# Fitting a minibinder to a bacterial HD domain protein

The target is a bacterial HD domain-containing protein, possibly just one domain of it. The binding site is a largely helical, hydrophobic surface bordered by charged side chains.

Target sequence: MIDFAALQEFVYSNRIVDSTIHGLAHWRQVEFNGLLLAPITGADVTVVRLFALFHDCKREDDGYDGEHGERSAAFAKECFEKGLLDITQEQFDKLYHACFYHTKEHQTDDPTINTCYDADRLDLGRVGMSLNPKKMATAPGARIAHKSLRANVDVYEMREWLKTIAL

The starting binder has 70 residues and three helices: MKITEEDWDELVDAYFEVAKVFKKNKGKNKEAFRRALRKLKKVHLKIMGKYKNPSIREILKEQYARIVPD

Backbone model:
Amino acid sequence: MIDFAALQEFVYSNRIVDSTIHGLAHWRQVEFNGLLLAPITGADVTVVRLFALFHDCKREDDGYDGEHGERSAAFAKECFEKGLLDITQEQFDKLYHACFYHTKEHQTDDPTINTCYDADRLDLGRVGMSLNPKKMATAPGARIAHKSLRANVDVYEMREWLKTIAL
Amino acid sequence: MKITEEDWDELVDAYFEVAKVFKKNKGKNKEAFRRALRKLKKVHLKIMGKYKNPSIREILKEQYARIVPD
Repeated sequence: MIDFAALQEFVYSNRIVDSTIHGLAHWRQVEFNGLLLAPITGADVTVVRLFALFHDCKREDDGYDGEHGERSAAFAKECFEKGLLDITQEQFDKLYHACFYHTKEHQTDDPTINTCYDADRLDLGRVGMSLNPKKMATAPGARIAHKSLRANVDVYEMREWLKTIAL
Repeated sequence: MKITEEDWDELVDAYFEVAKVFKKNKGKNKEAFRRALRKLKKVHLKIMGKYKNPSIREILKEQYARIVPD
């Protein structure tokens, strides 16, 4: 059983930079997007939740930072080897792959990895980018992107309601 | 276990109703937000309960407790 609250605090304390664009709000939105997608894609929910925590944790800046995926995957590997992630080898292999390649790979044969990719892509509005259904790795992800465009509803705007929940 | 497209479409509709409420009120009507979020939570948990996935239901209860306490 993973204590996600403790793990989140640990991963957050081990990040390289303090970023609002790649901070806790983004990680929580990626997790929520993954929980929305996983029931229809068949993705492993544990891997998706871990991806949300780890995928950007070793960014060095908010720019291109083309190798942060590799660094994030290496950190996830360190955590797995220390016994901090109570998951199977198969689950870890998917987590590692998803983190490592999330900035470079469009799609795989694995529904869990693909769901991780789309969970991240659905939050692109935070940096002013429109969703592109053709760049989604899953059919459900593409349908959400397509519906967002047709409805003229920005998925990023929905994230703002998370910030106002305490109000 | 995978849910049907029909059940997932119901979930997506509830998800986009939150977006519509936010856009219509420009985020200023907190009570309308809470109502839309409660509906989304209710639909999400109902669907996961239908498929008897207790681990996902517990995860979702935790997530929604941060978003819509109660």

All structures and binding effects here are predictions and could be mistaken. Each mutant is built from and compared with the parent, the best design so far. Substitutions are always in the binder.

## Helix 1 and its neighbors

What happens with A19G, F22L and F33K, when A19 rests on the target's V153 and M158, F22 on its E157 and F33 on its W161? The mutant is a better predicted binder and becomes the parent. G19 only grazes V153, and L22 and K33 have no lasting contact. The binder repositions, bringing its F16 against the target's M158 and its D9 into a salt bridge with K147. That fit may explain the gain, though no single substitution can be credited.

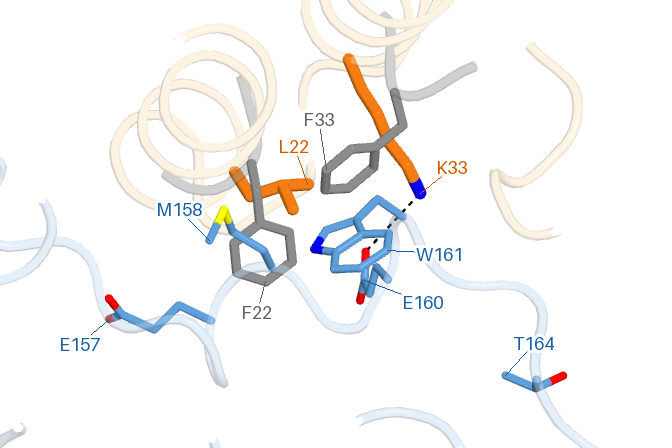
F22L and F33K near the target's E157 and W161, with old side chains gray, new ones orange and target residues blue. Each close-up shows one of several predicted models, with close polar atoms joined by dashes; the discussion ignores those that don't recur across predictions.

How do D13E, Y15K and K20L fare? D13 pairs with the target's K147, Y15 lies against F32, L36, M158 and W161, and K20 touches A151. Predicted binding is far poorer. E13 keeps the salt bridge, but L20 loses contact and K15 retains only L36 and W161. A charged lysine probably suits this hydrophobic patch less well than a ring.

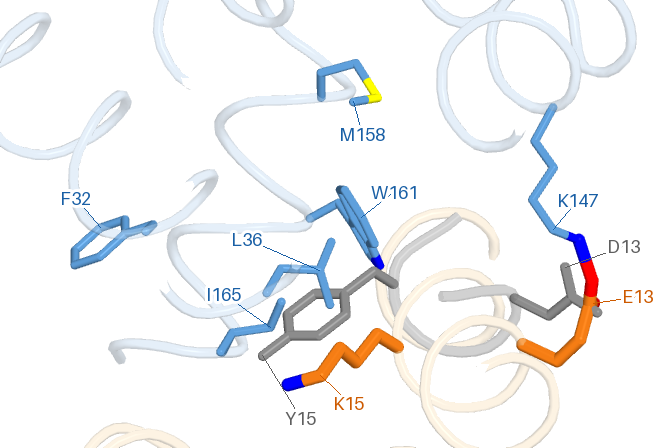
Y15K and D13E with the target's F32, L36, K147, M158 and W161.

What about K2S, V12K and I67E? V12 sits on the target's L36 and K147, while K2 brushes P39 through G42 and I67 brushes W161 and K163. This is a far poorer predicted binder, with no reliable placement on the target. New contacts cannot be read, but putting lysine between a leucine and another lysine is a plausible cost.

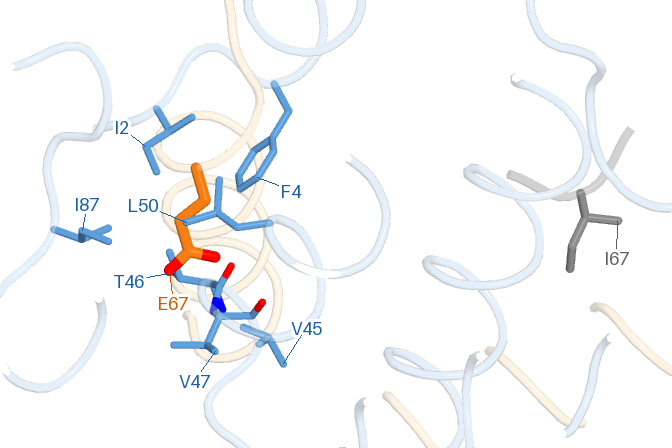
I67E, with the mutant laid onto the parent's pose and the target's F4, V45, T46, V47 and L50 among the residues drawn.

Can W8I, V12F and F16V redistribute the bulk on helix 1? W8 hydrogen-bonds to the target's L36 backbone and lies among I40, P140, R143 and I144. V12 meets L36 and K147, and F16 spans I144, K147, S148, V153 and M158. The result is a far poorer predicted binder. In an altered pose, F12 takes over some of F16's partners, V16 reaches only A151, and I8 cannot make the side-chain hydrogen bond. Where the rings sit appears to matter.

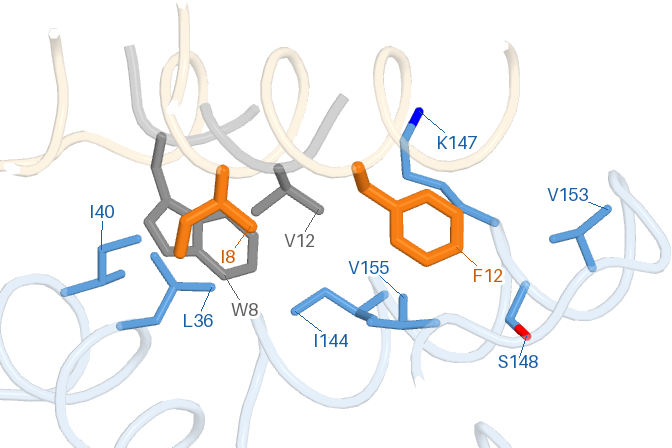
W8I and V12F with the target's L36, I40, I144, K147 and S148.

What follows from F16T, K23Y and I67V? F16 covers that same broad patch, K23 hydrogen-bonds to the target's N152 backbone, and I67 skims W161 and K163. The mutant is a far poorer predicted binder. T16 keeps only K147, Y23 loses the hydrogen bond, and V67 meets W161. The binder moves, and its W8 loses its own hydrogen bond. Like valine, threonine may be too small for position 16.

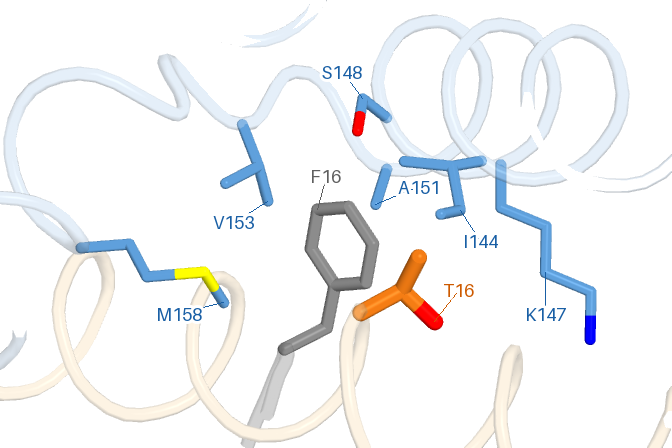
F16T with the target's I144, K147, S148, V153 and M158.

## Helix 3 and the surface around the target's L35 and W161

Do K28R, I59T and R66M change things? The binder's K28 has no steady partner, and I59 touches the target's L35, P39 and V45. R66 forms a salt bridge with E31 but lies near the target's positive R28 and R49. Predicted binding is about the same, so the parent stays. The new arginine remains free, T59 keeps the same partners, and M66 lies along the target's R28, E31, F32 and R159. Losing attraction and repulsion together may balance out.

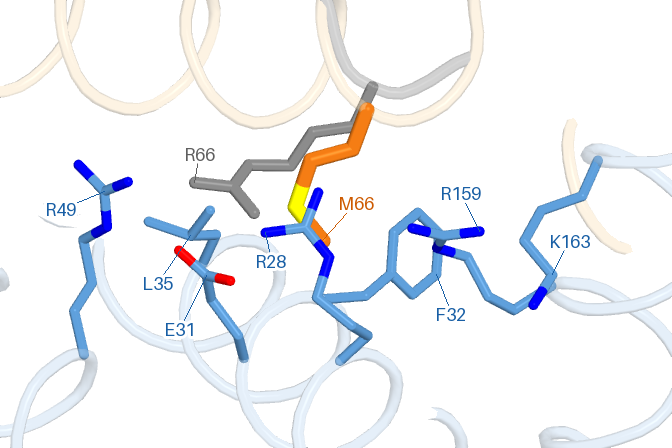
R66M with the target's R28, E31, F32, R49 and R159.

And if I59T comes with R66A, replacing the same two side chains? This is an equally good predicted binder, and the parent is kept. T59 again holds its contacts, while A66 touches only the target's F32. The salt bridge to E31 seems dispensable in this parent.

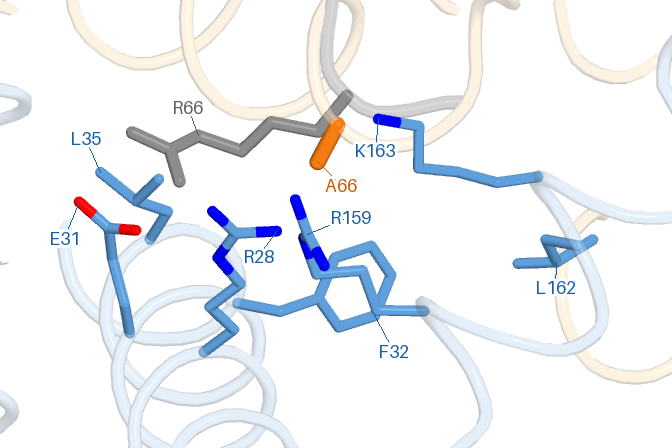
R66A with the target's R28, E31 and F32.

What does L22Y do alongside I59T, given that L22 has no regular partner and I59 rests on the target's L35, P39 and V45? The pair makes a better predicted binder, and both substitutions are carried forward. Y22 reaches the target's W161, T164 and I165, while T59 keeps isoleucine's contacts. Since I59T also appears in two neutral mutants, the new aromatic contact is the likelier cause, though it is not tested alone.

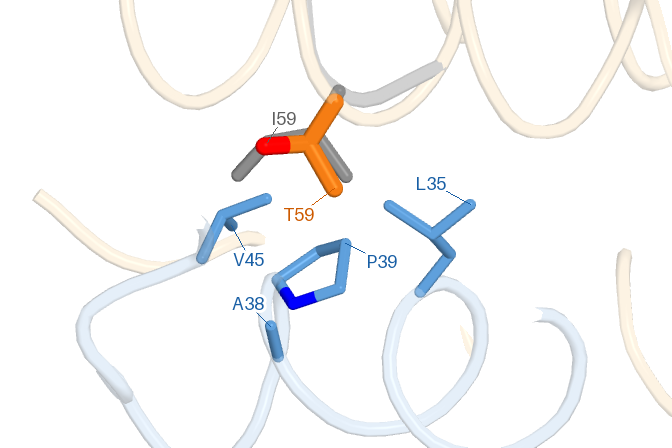
I59T with the target's L35, A38, P39 and V45.

## Helix 2 and the loops

How does the new parent take G27P, K30V and K33M? Of the old residues, only K33 stays in contact, against the target's I165. The mutant is a far poorer predicted binder. P27 stays clear, V30 meets I165 and M33 meets W161. The binder shifts and loses the bridge from its D9 to the target's K147, so the added hydrophobic contacts may favor a less suitable pose.

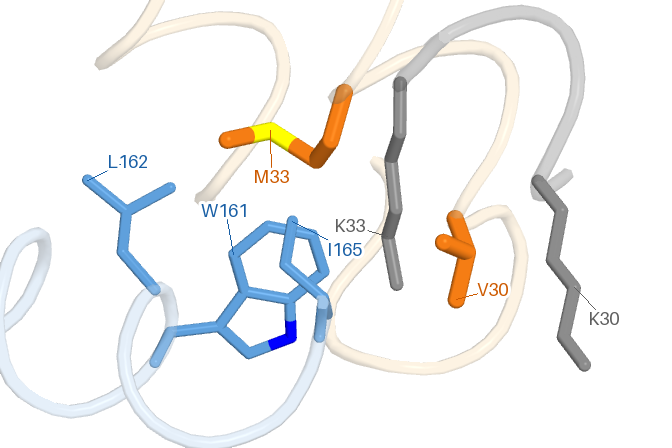
K33M and K30V near the target's W161, L162 and I165, with the parent laid onto the new pose.

What if K33M is paired with R66A? K33 touches the target's I165, and R66 now meets L35 as well as pairing with E31 near R49. Predicted binding is far poorer, and no dependable pose emerges. Suspicion falls on K33M, which this shares with the previous mutant, although R66A has been tolerated only in an earlier parent.

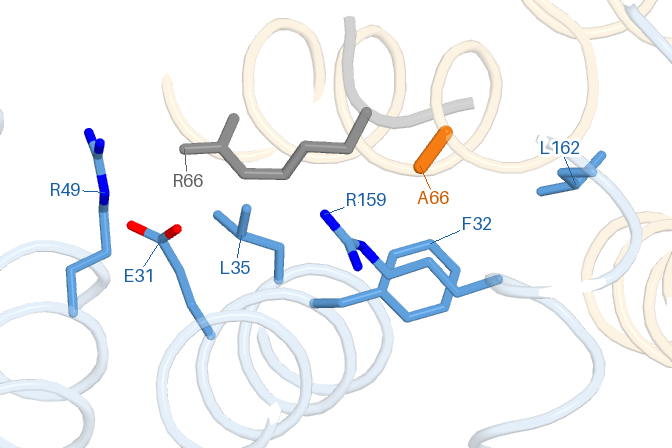
R66A near the target's E31, F32, L35 and R49, with the mutant laid onto the parent's pose.

Where do K2T, D9I and G27P lead? K2 lies against the target's T41 and G42, D9 bridges to R143 and K147, and G27 is free. The mutant is a comparable predicted binder and is not adopted. T2 meets I40, I9 rests against R143, and P27 makes no contact. The binder's E5 gains a salt bridge to R143, perhaps offsetting the loss at position 9.

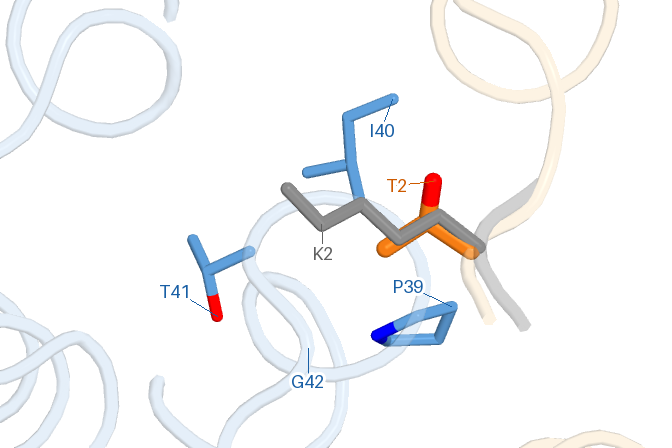
K2T with the target's P39, I40, T41 and G42.

Is there any effect from G19K, H44F and R66M? G19 skims the target's V153 and W161, H44 has no partner, and R66 meets E31 and L35. Predicted binding is essentially unchanged, and the parent remains. In a shifted pose, K19 reaches V153 and M158, M66 meets the target's R28, E31 and F32, and F44 stays free. The binder's Y15 and F16 lose M158, so gains and losses may cancel.

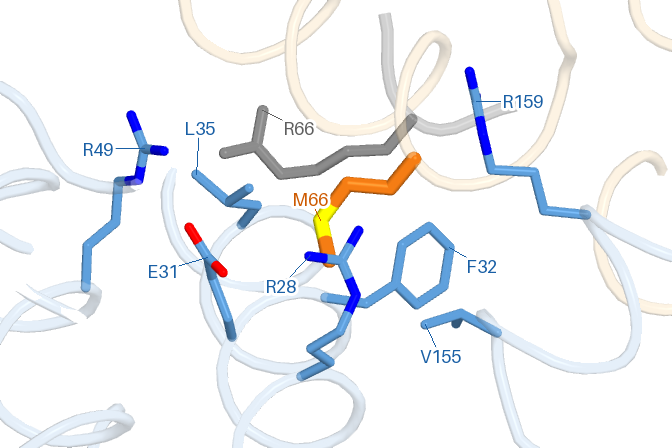
R66M with the target's R28, E31, F32, L35 and R49.

## The charged rim and adjoining contacts

What do D9I and G27P do without K2T, again replacing the aspartate paired with the target's R143 and K147 and the free glycine? They give a poorer predicted binder. I9 hardly reaches R143, P27 stays free, and the binder's K23 loses its hydrogen bond to N152. E5 again pairs with R143, so that bridge alone is apparently insufficient. K2T seems to help in this background, but the contacts do not show why.

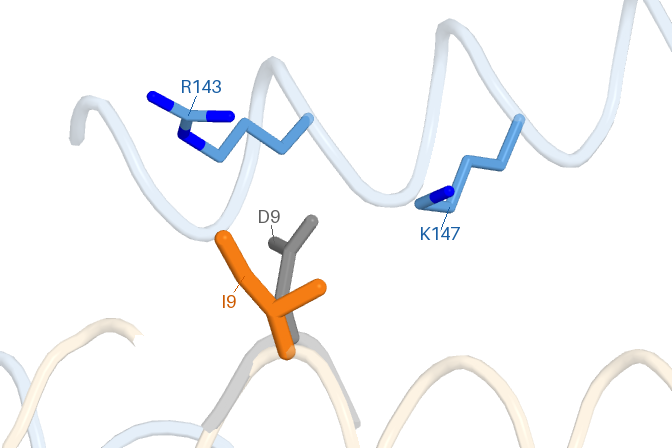
D9I with the target's R143 and K147.

How about D9N, V18L and R34K? D9 holds its salt bridges, V18 touches the target's W161, and R34 is unengaged. This is a similar predicted binder, leaving the parent in place. N9 only brushes R143 and K147, L18 moves to I165, and K34 grazes I165. The charge at position 9 is therefore not always needed, and a small polar replacement may be tolerable.

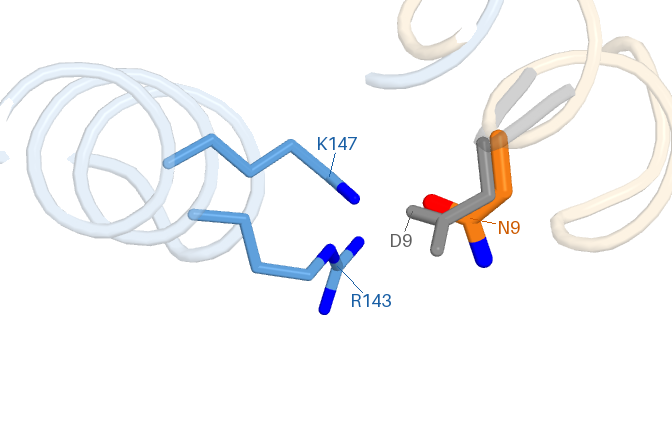
D9N with the target's R143 and K147.

Do K26G and Y64R matter, when neither old residue steadily touches the target? The mutant is a poorer predicted binder. G26 stays free, R64 brushes the target's I165, and the binder's Q63 loses L36. These contacts explain little, and the cause could lie in the binder's own fold.

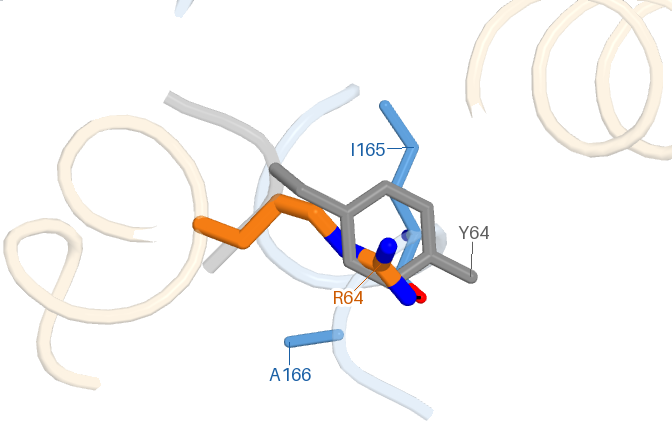
Y64R with the target's I165 and A166.

What comes of D9E, Y15F and K20L? D9 pairs with the target's R143 and K147, Y15 lies on F32, L36, M158 and L162, and K20 meets A151. Predicted binding is far poorer. The binder moves, E9 makes no salt bridge, L20 meets V153, and F15 keeps a broad hydrophobic footprint. Both mutants at position 15 also carry K20L, so their losses cannot be pinned on replacing tyrosine.

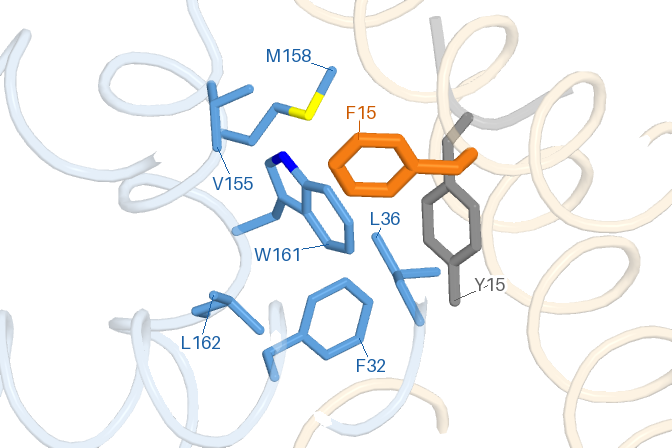
Y15F with the target's F32, L36, V155, M158, W161 and L162.

How do the conservative substitutions K23R and I67V turn out? K23 hydrogen-bonds to the target's N152 backbone and pairs with E157, while I67 touches L162. This is a far poorer predicted binder. R23 keeps the hydrogen bond but not the salt bridge, V67 moves to I165, and the shifted binder loses the bridge from its D9 to K147. Side-chain shape probably matters at one or both positions.

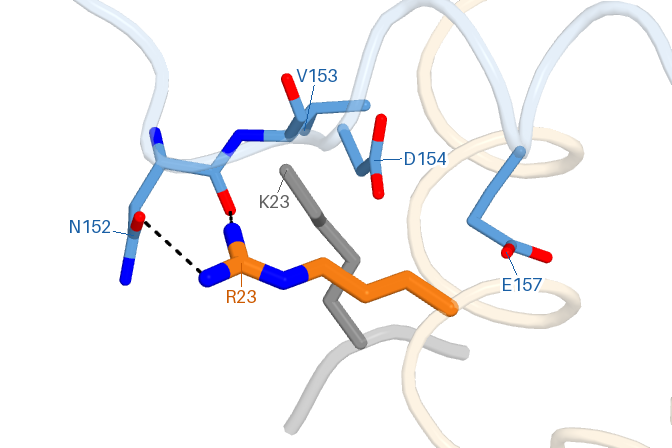
K23R with the target's N152, V153, D154 and E157.

What is the effect of K2M and E62D? K2 touches the target's T41 and G42, while E62 rests on L35 and pairs with R49. The mutant is a poorer predicted binder. M2 meets I40 and T41, and the binder's I3 loses its backbone hydrogen bond to P39. D62 scarcely reaches R49, suggesting that aspartate is too short.

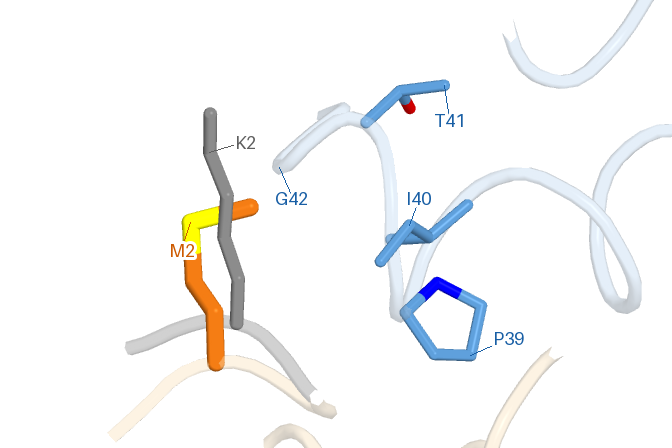
K2M with the target's P39, I40, T41 and G42.

## The whole interface

The best design is the parent made with L22Y and I59T. It differs from the start by A19G, F22Y, F33K and I59T, and is a far better predicted binder with a confidently modelled interface.

Final sequence: MKITEEDWDELVDAYFEVGKVYKKNKGKNKEAKRRALRKLKKVHLKIMGKYKNPSIRETLKEQYARIVPD

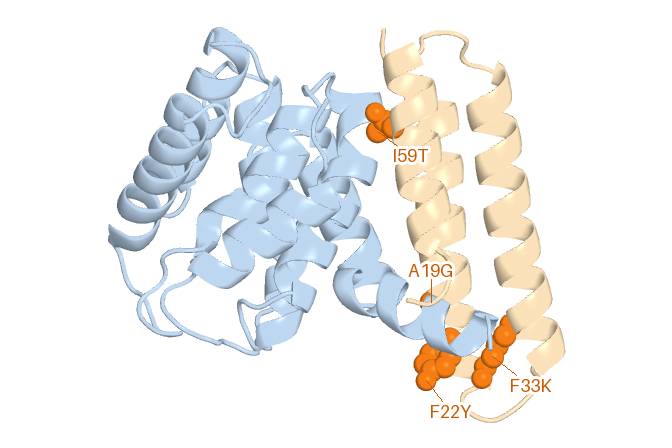
The final complex, with the target pale blue, the binder pale orange and side chains that differ from the start as orange spheres.

Most substitutions come in groups, so preferences at single positions are inferences. The predictions favor an aromatic face on the binder's helix 1: W8 by the target's I40 and I144, hydrogen-bonded to the L36 backbone, Y15 over F32 and L36, F16 between I144 and M158, and Y22 against W161 and I165. Among these, position 12 appears to suit a small hydrophobic residue such as valine.

Around that core, they favor binder acids at 9 and 13 facing the target's R143 and K147, glutamate at 62 reaching R49, and lysine at 23 meeting N152 and E157. The binder's K20, K33 and I67 seem worth keeping, while positions 19, 59 and 66 allow some variety. The predictions disfavor shrinking the rings at 8 and 16, placing charge at 12 or 15, and using methionine at 33.